User: The target is a VOC domain-containing protein: MIEALHHIQIAMPKGQEDIARDFYCGILGFVEVPKPDVLQGRGGVWFEAGQVRLHLGVEDPFVPAKKAHPGFQVASLDKVVRELRAHDLEVSGGDDLPDLKRVYIADPFGNRIELLELL

The starting minibinder is: EDEEEEELAEEAEKEYEELKEEIKKLGPKASYLIPLAKFIYRRYKRRRDYKGALKAFRRLAKDVRERQ

Here is the predicted structure of the unmutated complex.
Amino acid sequence: MIEALHHIQIAMPKGQEDIARDFYCGILGFVEVPKPDVLQGRGGVWFEAGQVRLHLGVEDPFVPAKKAHPGFQVASLDKVVRELRAHDLEVSGGDDLPDLKRVYIADPFGNRIELLELL
Amino acid sequence: EDEEEEELAEEAEKEYEELKEEIKKLGPKASYLIPLAKFIYRRYKRRRDYKGALKAFRRLAKDVRERQ
Repeated sequence: MIEALHHIQIAMPKGQEDIARDFYCGILGFVEVPKPDVLQGRGGVWFEAGQVRLHLGVEDPFVPAKKAHPGFQVASLDKVVRELRAHDLEVSGGDDLPDLKRVYIADPFGNRIELLELL
Repeated sequence: EDEEEEELAEEAEKEYEELKEEIKKLGPKASYLIPLAKFIYRRYKRRRDYKGALKAFRRLAKDVRERQ
């Protein structure tokens, strides 16, 4: 049946691909990957980091999800939080779980992103 | 040169604050535009690219005014 997560898609506003690149590549360290030619007229942008495949798809009108969010694993949460704060990003603490620690940030569009380190 | 940059910085901050107030008047459905405006302001301010900030704010303000 289901064997793996292939990719995650979140929404973005029309025309804001450069802002998405500034955040996901410039701050979070993703690399942009090309979209297939058949999708080139739709806007949006695709990113990868390690085994993570992240798609930002245009939704017009755009409203960020209130609760749905991706959780990204990082090697060192403390180092990542310092980097995020150096970029003037607000970092919200979440309740730690027995097997991980985590924080929340928002992308430029208000999408919630969870960042976590396995303990 | 320094006076021109300071004037642009003051103008960018004023337009940023005005844009936030315009967004608030649209109500909760438009509140997602606040994080976007904030990200734009911080990135351009860090780069000292105040002309870029003003251009981006005016584009966003046009979009705000076109919404109900």

Model: Every structure and change in binding described here is predicted rather than measured.

User: Explain what R43->S + R46->T in the binder's second helix does to binding.

Model: Neither arginine has assignable contacts, because the starting design has no reliable placement on the target. The pair is predicted to impair binding. Placement stays uncertain, so contacts offer no explanation, and the starting design remains the reference.

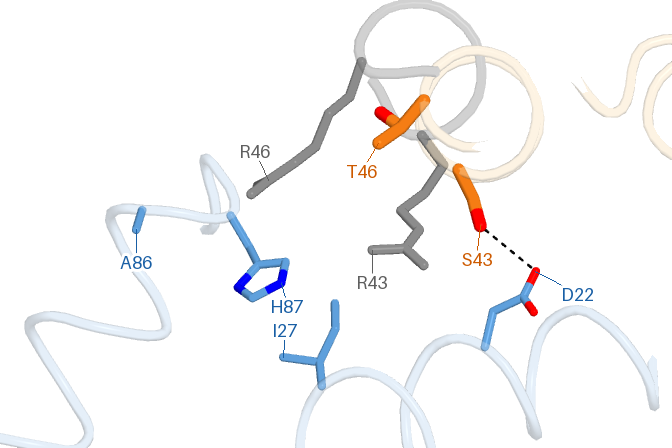
R43->S + R46->T near target D22, I27, A86 and H87, with old side chains gray, new ones orange and target residues blue. Here and below, any dashes link polar atoms that lie close in one sampled model; some don't hold up in repeat predictions, and the text doesn't count them.

User: Does F39->Q, in the same helix, push affinity up or down?

Model: F39 has no established partners either. Predicted affinity goes down. The design still lacks a dependable pose, so the loss of a useful hydrophobic ring is only a guess.

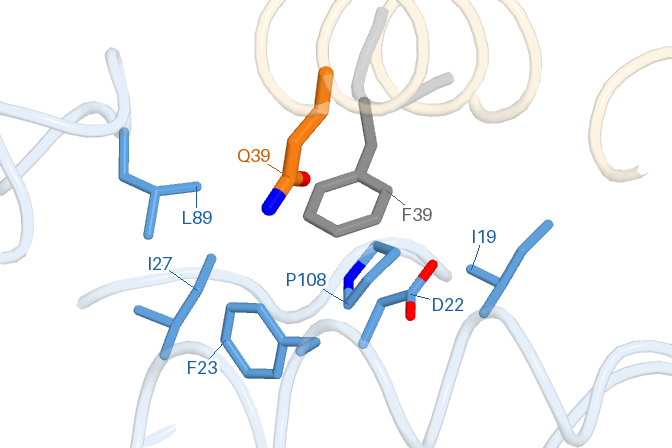
F39->Q among target I19, F23, I27 and P108.

User: Is the neighbouring K38->R expected to keep, gain or lose binding?

Model: What K38 touches is unknown. The design is likely to keep about the same binding. Arginine preserves the positive charge, and the pose remains unresolved. The reference stands.

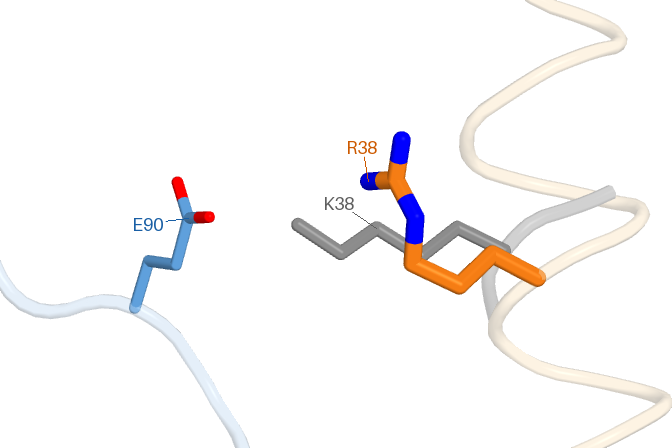
K38->R near target E90.

User: Would K29->A + F57->L + Q68->R help or hurt the interaction?

Model: These sit in the second helix, third helix and tail, with no known partners. Neither, really, in the prediction. A29 grazes target F62 and V63, while L57 and R68 make no lasting contact. None is carried forward.

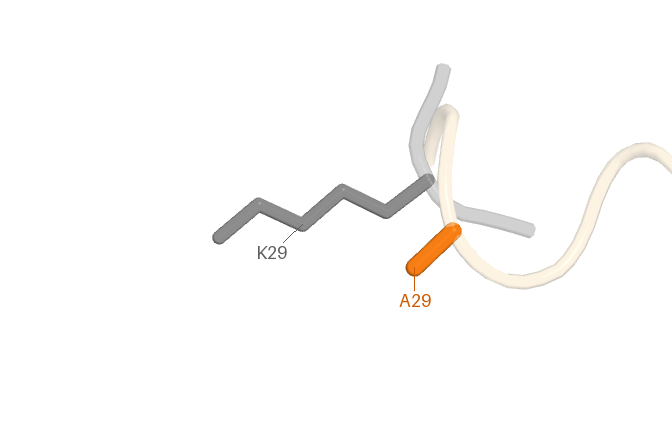
K29->A, with no target residue close enough to draw.

User: What would you expect from R43->F?

Model: R43 has no defined contacts in the reference. Expect stronger binding, probably. The binder now takes a definite pose, with F43 against target D22 and I27. An uncharged ring plausibly covers that isoleucine better than arginine does. This becomes the reference.

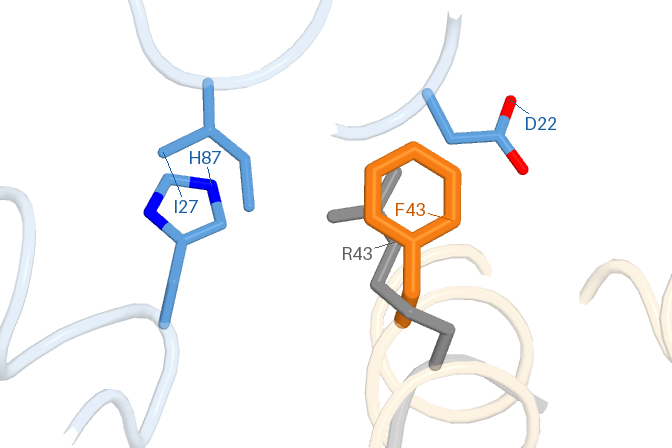
R43->F beside target D22, I27 and H87.

User: State how P35->N + K38->R alters the interaction.

Model: In the second helix, P35 brushes target P108 and K38 has no stable partner. The predicted interaction is enhanced, and both replacements are kept. Contacts stay much the same. Since K38->R alone changes little on the starting design, removing a proline that strains the helix may be what matters, though that replacement is not isolated.

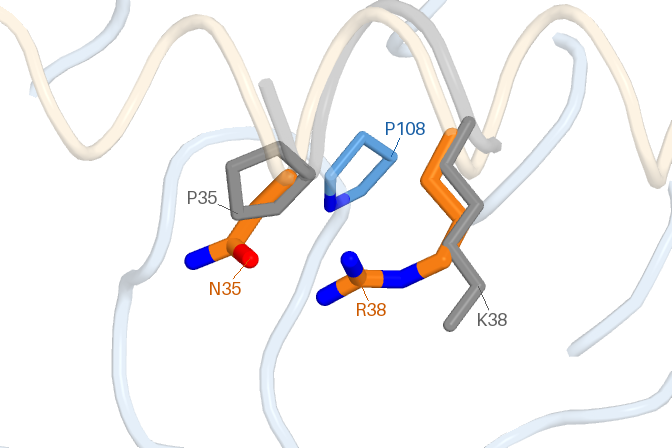
P35->N + K38->R near target P108.

User: Explain what K45->R + A56->Y does to binding.

Model: K45, in the second helix, has no regular partner, and A56, in the third, just reaches target I19. The pair enhances modelled binding and joins the reference. Y56 hydrogen-bonds to target D18 and rests against both D18 and I19, while R45 remains unengaged. Binder L36 also trades packing against target P108 for a hydrogen bond between their backbones. Tyrosine's reach and hydroxyl offer a plausible reason, but the two replacements cannot be separated here.

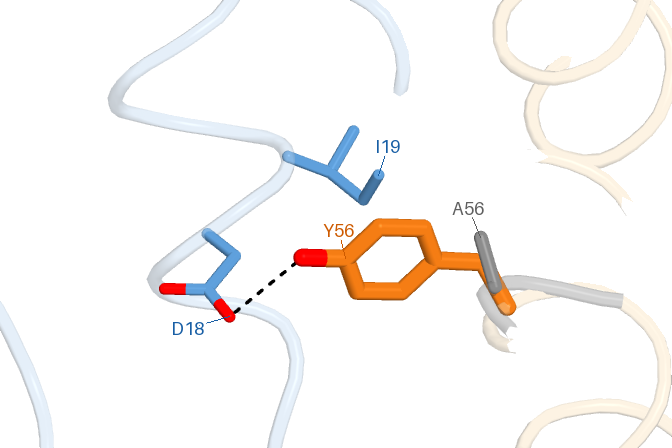
A56->Y beside target D18 and I19.

User: Does F39->E + I40->H + R47->T push affinity up or down?

Model: All lie in the second helix. F39 nestles among target I19, D22, F23, I27 and P108; binder I40 meets target I19; and R47 skims target G26 and H87. Computed affinity falls sharply, and no reliable pose remains. A negative charge in a largely hydrophobic patch, beside an aspartate, is probably costly, although any of the three could contribute.

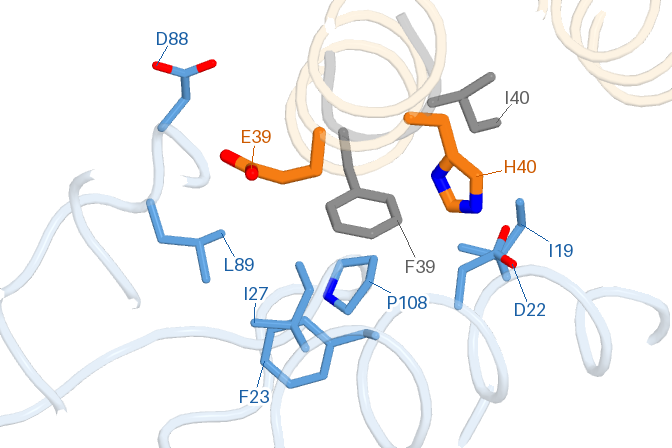
F39->E + I40->H laid onto the earlier pose, near target I19, D22, F23 and I27.

User: Is Y56->F expected to keep, gain or lose binding?

Model: Y56 lies against target D18 and I19 and hydrogen-bonds to the aspartate. The design is likely to lose a great deal of binding, and it no longer docks convincingly. Only the hydroxyl is removed, which suggests that its hydrogen bond is important and the ring alone is insufficient.

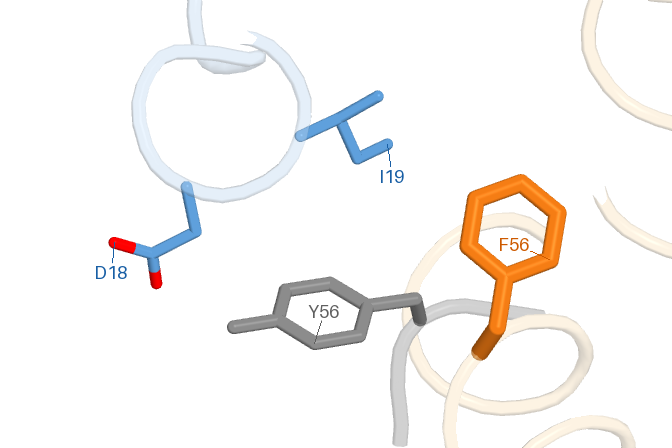
Y56->F beside target D18 and I19.

User: Would Y44->H help or hurt?

Model: Y44, in the second helix, hydrogen-bonds to target D22. The replacement is predicted to hurt. H44 only grazes that aspartate, probably because histidine is too short to put a donor where tyrosine's hydroxyl sits.

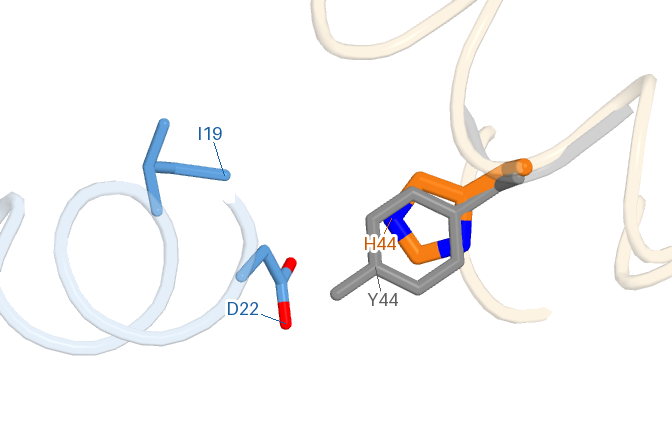
Y44->H near target I19 and D22.

User: What would you expect from Y32->V + F43->M + Y56->K?

Model: Y32, early in the second helix, rests on target P13, F62 and P64. F43 covers target D22 and I27, and Y56 engages target D18 and I19. Expect much weaker binding. The pose becomes uncertain, perhaps because three aromatic contacts disappear together, but the damage cannot be apportioned.

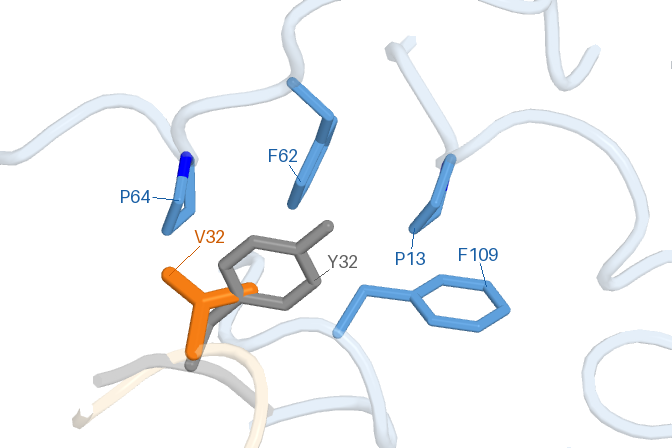
Y32->V among target P13, F62, P64 and F109.

User: State how N35->Y + I40->W alters the interaction.

Model: N35 lightly touches target P108, and I40 sits against target I19. The modelled interaction is greatly diminished, with no trustworthy placement. Two bulky rings may crowd this face of the helix, though either could be responsible.

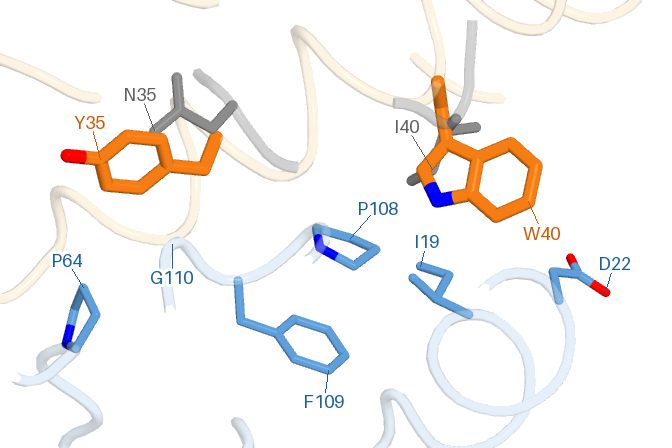
N35->Y + I40->W near target I19, D22, P108 and F109.

User: Explain what L36->I does to binding.

Model: L36, in the second helix, contacts target Q16, I19 and F109, and its backbone bonds to that of target P108. The replacement greatly enhances predicted binding and enters the reference. I36 keeps those contacts except the one with target I19, so they do not explain the gain. Branching closer to the backbone may simply fit this surface better.

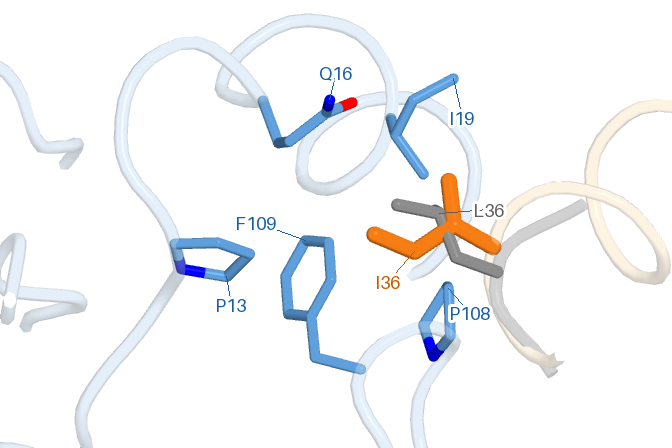
L36->I among target Q16, I19, P108 and F109.

User: Does D2->S push affinity up or down?

Model: D2, in the first helix, has no persistent target contact. Neither direction, according to the prediction. S2 has none either, which probably explains the result, and the reference is unchanged.

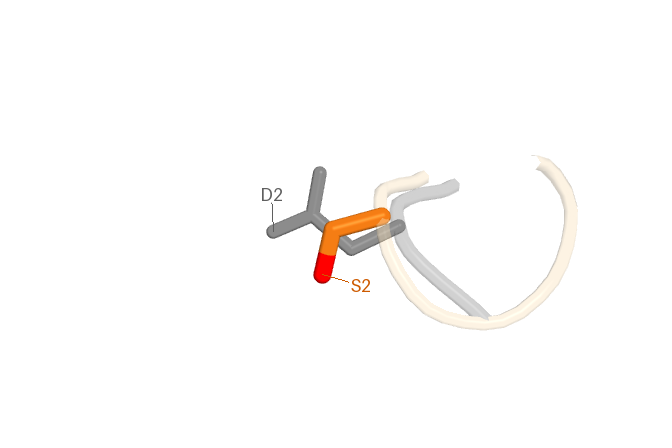
D2->S, with no target residue near enough to show.

User: Is E1->M + A30->L expected to keep, gain or lose binding?

Model: Neither E1, at the chain's start, nor A30, in the second helix, engages the target. Binding is likely to stay about level. M1 and L30 find no partners, so their hydrophobic surface seems to go unused. Neither is adopted.

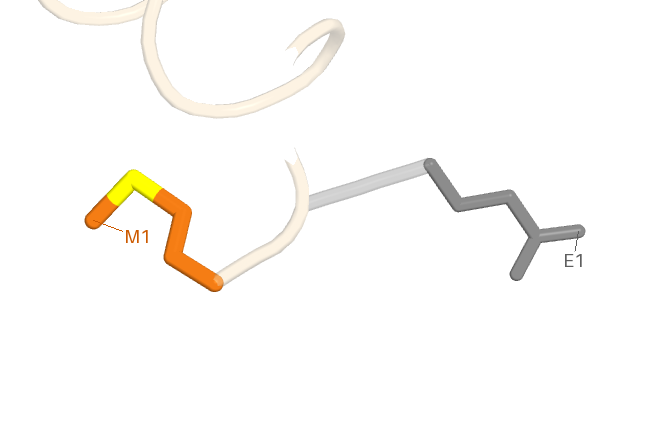
E1->M, with the old binder laid onto the new pose and no target residue within drawing range.

User: Would E1->M + S31->A + D63->E help or hurt?

Model: E1, second-helix S31 and third-helix D63 all lack stable target contacts. Neither, really, as modelled. The longer E63 forms a hydrogen bond to target Q16, while M1 and A31 stay free. That bond may gain little over bonding to water. The reference stands.

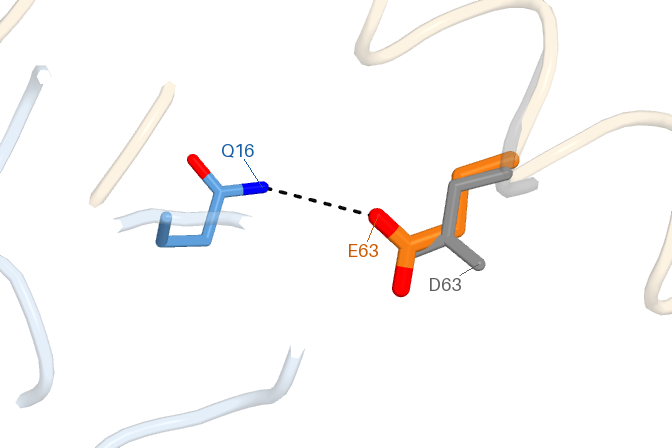
D63->E near target Q16.

User: What would you expect from N35->P + F43->R?

Model: N35 now skims target P108, F109 and G110, while F43 lies on target D22 and I27. Expect far weaker binding. Restoring these two starting residues leaves no dependable pose, consistent with a need for an unstrained helix, a hydrophobic ring, or both.

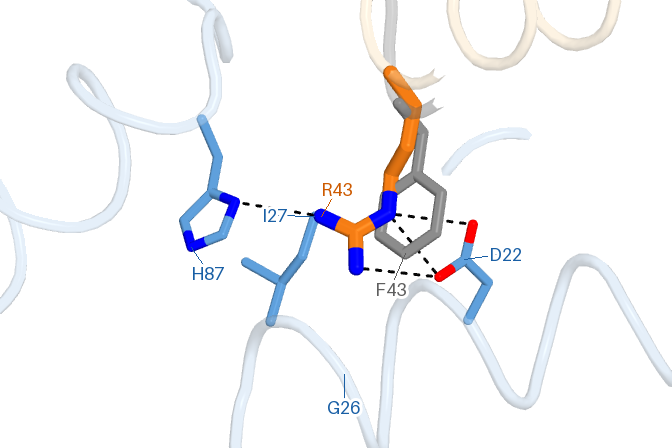
F43->R near target D22, G26, I27 and H87.

User: State how F43->Y alters the interaction.

Model: F43 again starts against target D22 and I27. The computed interaction is greatly diminished. Y43 touches the same residues, so contacts alone give no reason. The added hydroxyl may be crowded, or shielded from water without a bonding partner.

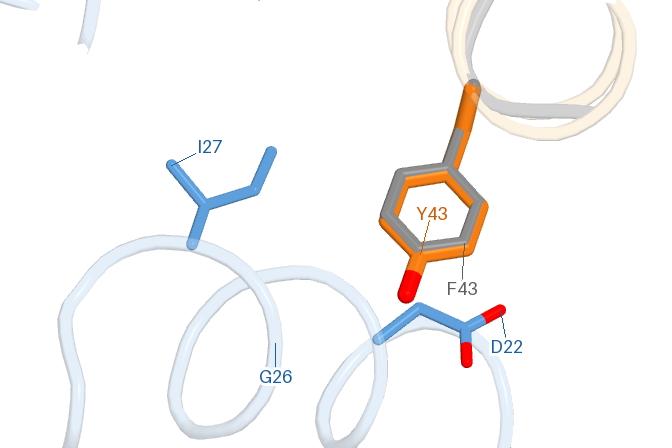
F43->Y beside target D22, G26 and I27.

User: Does G27->P + R46->A + D63->E push affinity up or down?

Model: Binder G27, in a loop, and D63 have no lasting partners. R46 leans on target A86 and H87 and hydrogen-bonds to the backbone of A86. Predicted affinity goes up, and all three are kept. A46 retains contact with target H87, E63 brushes target Q16, and P27 stays unengaged. Elsewhere, binder F39 gains target L89, binder F43 gains target H87, and binder R42 forms a salt bridge with target D88. The smaller alanine may let the helix settle closer, and proline may stiffen the loop, but no single replacement can take the credit.

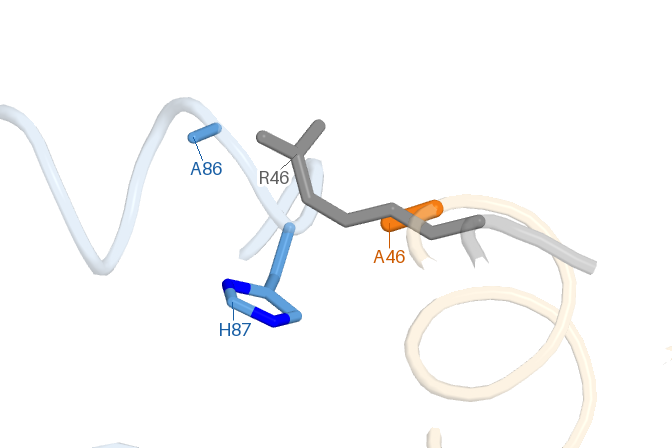
R46->A beside target A86 and H87.

User: Which design is best overall?

Model: That one, which carries G27->P + P35->N + L36->I + K38->R + R43->F + K45->R + R46->A + A56->Y + D63->E. It is predicted to bind far better than the start, with a confidently modelled interface.

Its sequence is: EDEEEEELAEEAEKEYEELKEEIKKLPPKASYLINIARFIYRFYRARRDYKGALKYFRRLAKEVRERQ

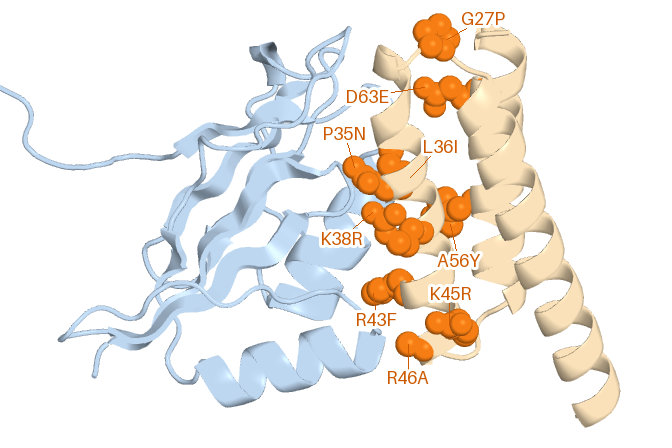
The whole final complex, with the target pale blue, the binder pale orange and side chains that differ from the start as orange spheres.

User: What does this target want from a binder?

Model: The predictions favor a closely fitted hydrophobic face on the second helix. Binder F39 occupies the patch formed by target I19, F23, I27, L89 and P108, with binder I40 alongside on target I19. Position 43 favors phenylalanine over arginine or tyrosine against target D22, I27 and H87. Position 36 favors isoleucine over leucine against target Q16 and F109, with its backbone bonded to target P108. Binder Y32 extends the face onto target P13 and F62.

Around this, they favor long hydrogen-bond donors facing the target's acids: Y44 for target D22 and Y56 for target D18. In the final model, binder R42 and R45 form salt bridges with target D88, R59 forms one with target D18, and R47 hydrogen-bonds to target H87 and the G26 backbone, though their individual value is not isolated. Asparagine at 35 and a small residue at 46 have support only in combinations.

The predictions argue against giving up the tyrosines at 44 and 56, adding a hydroxyl at 43, or putting a polar residue at 39. Less certainly, they disfavor proline at 35 and bulky rings at 35 and 40 together. Replacements at the binder's first two positions offer little predicted benefit.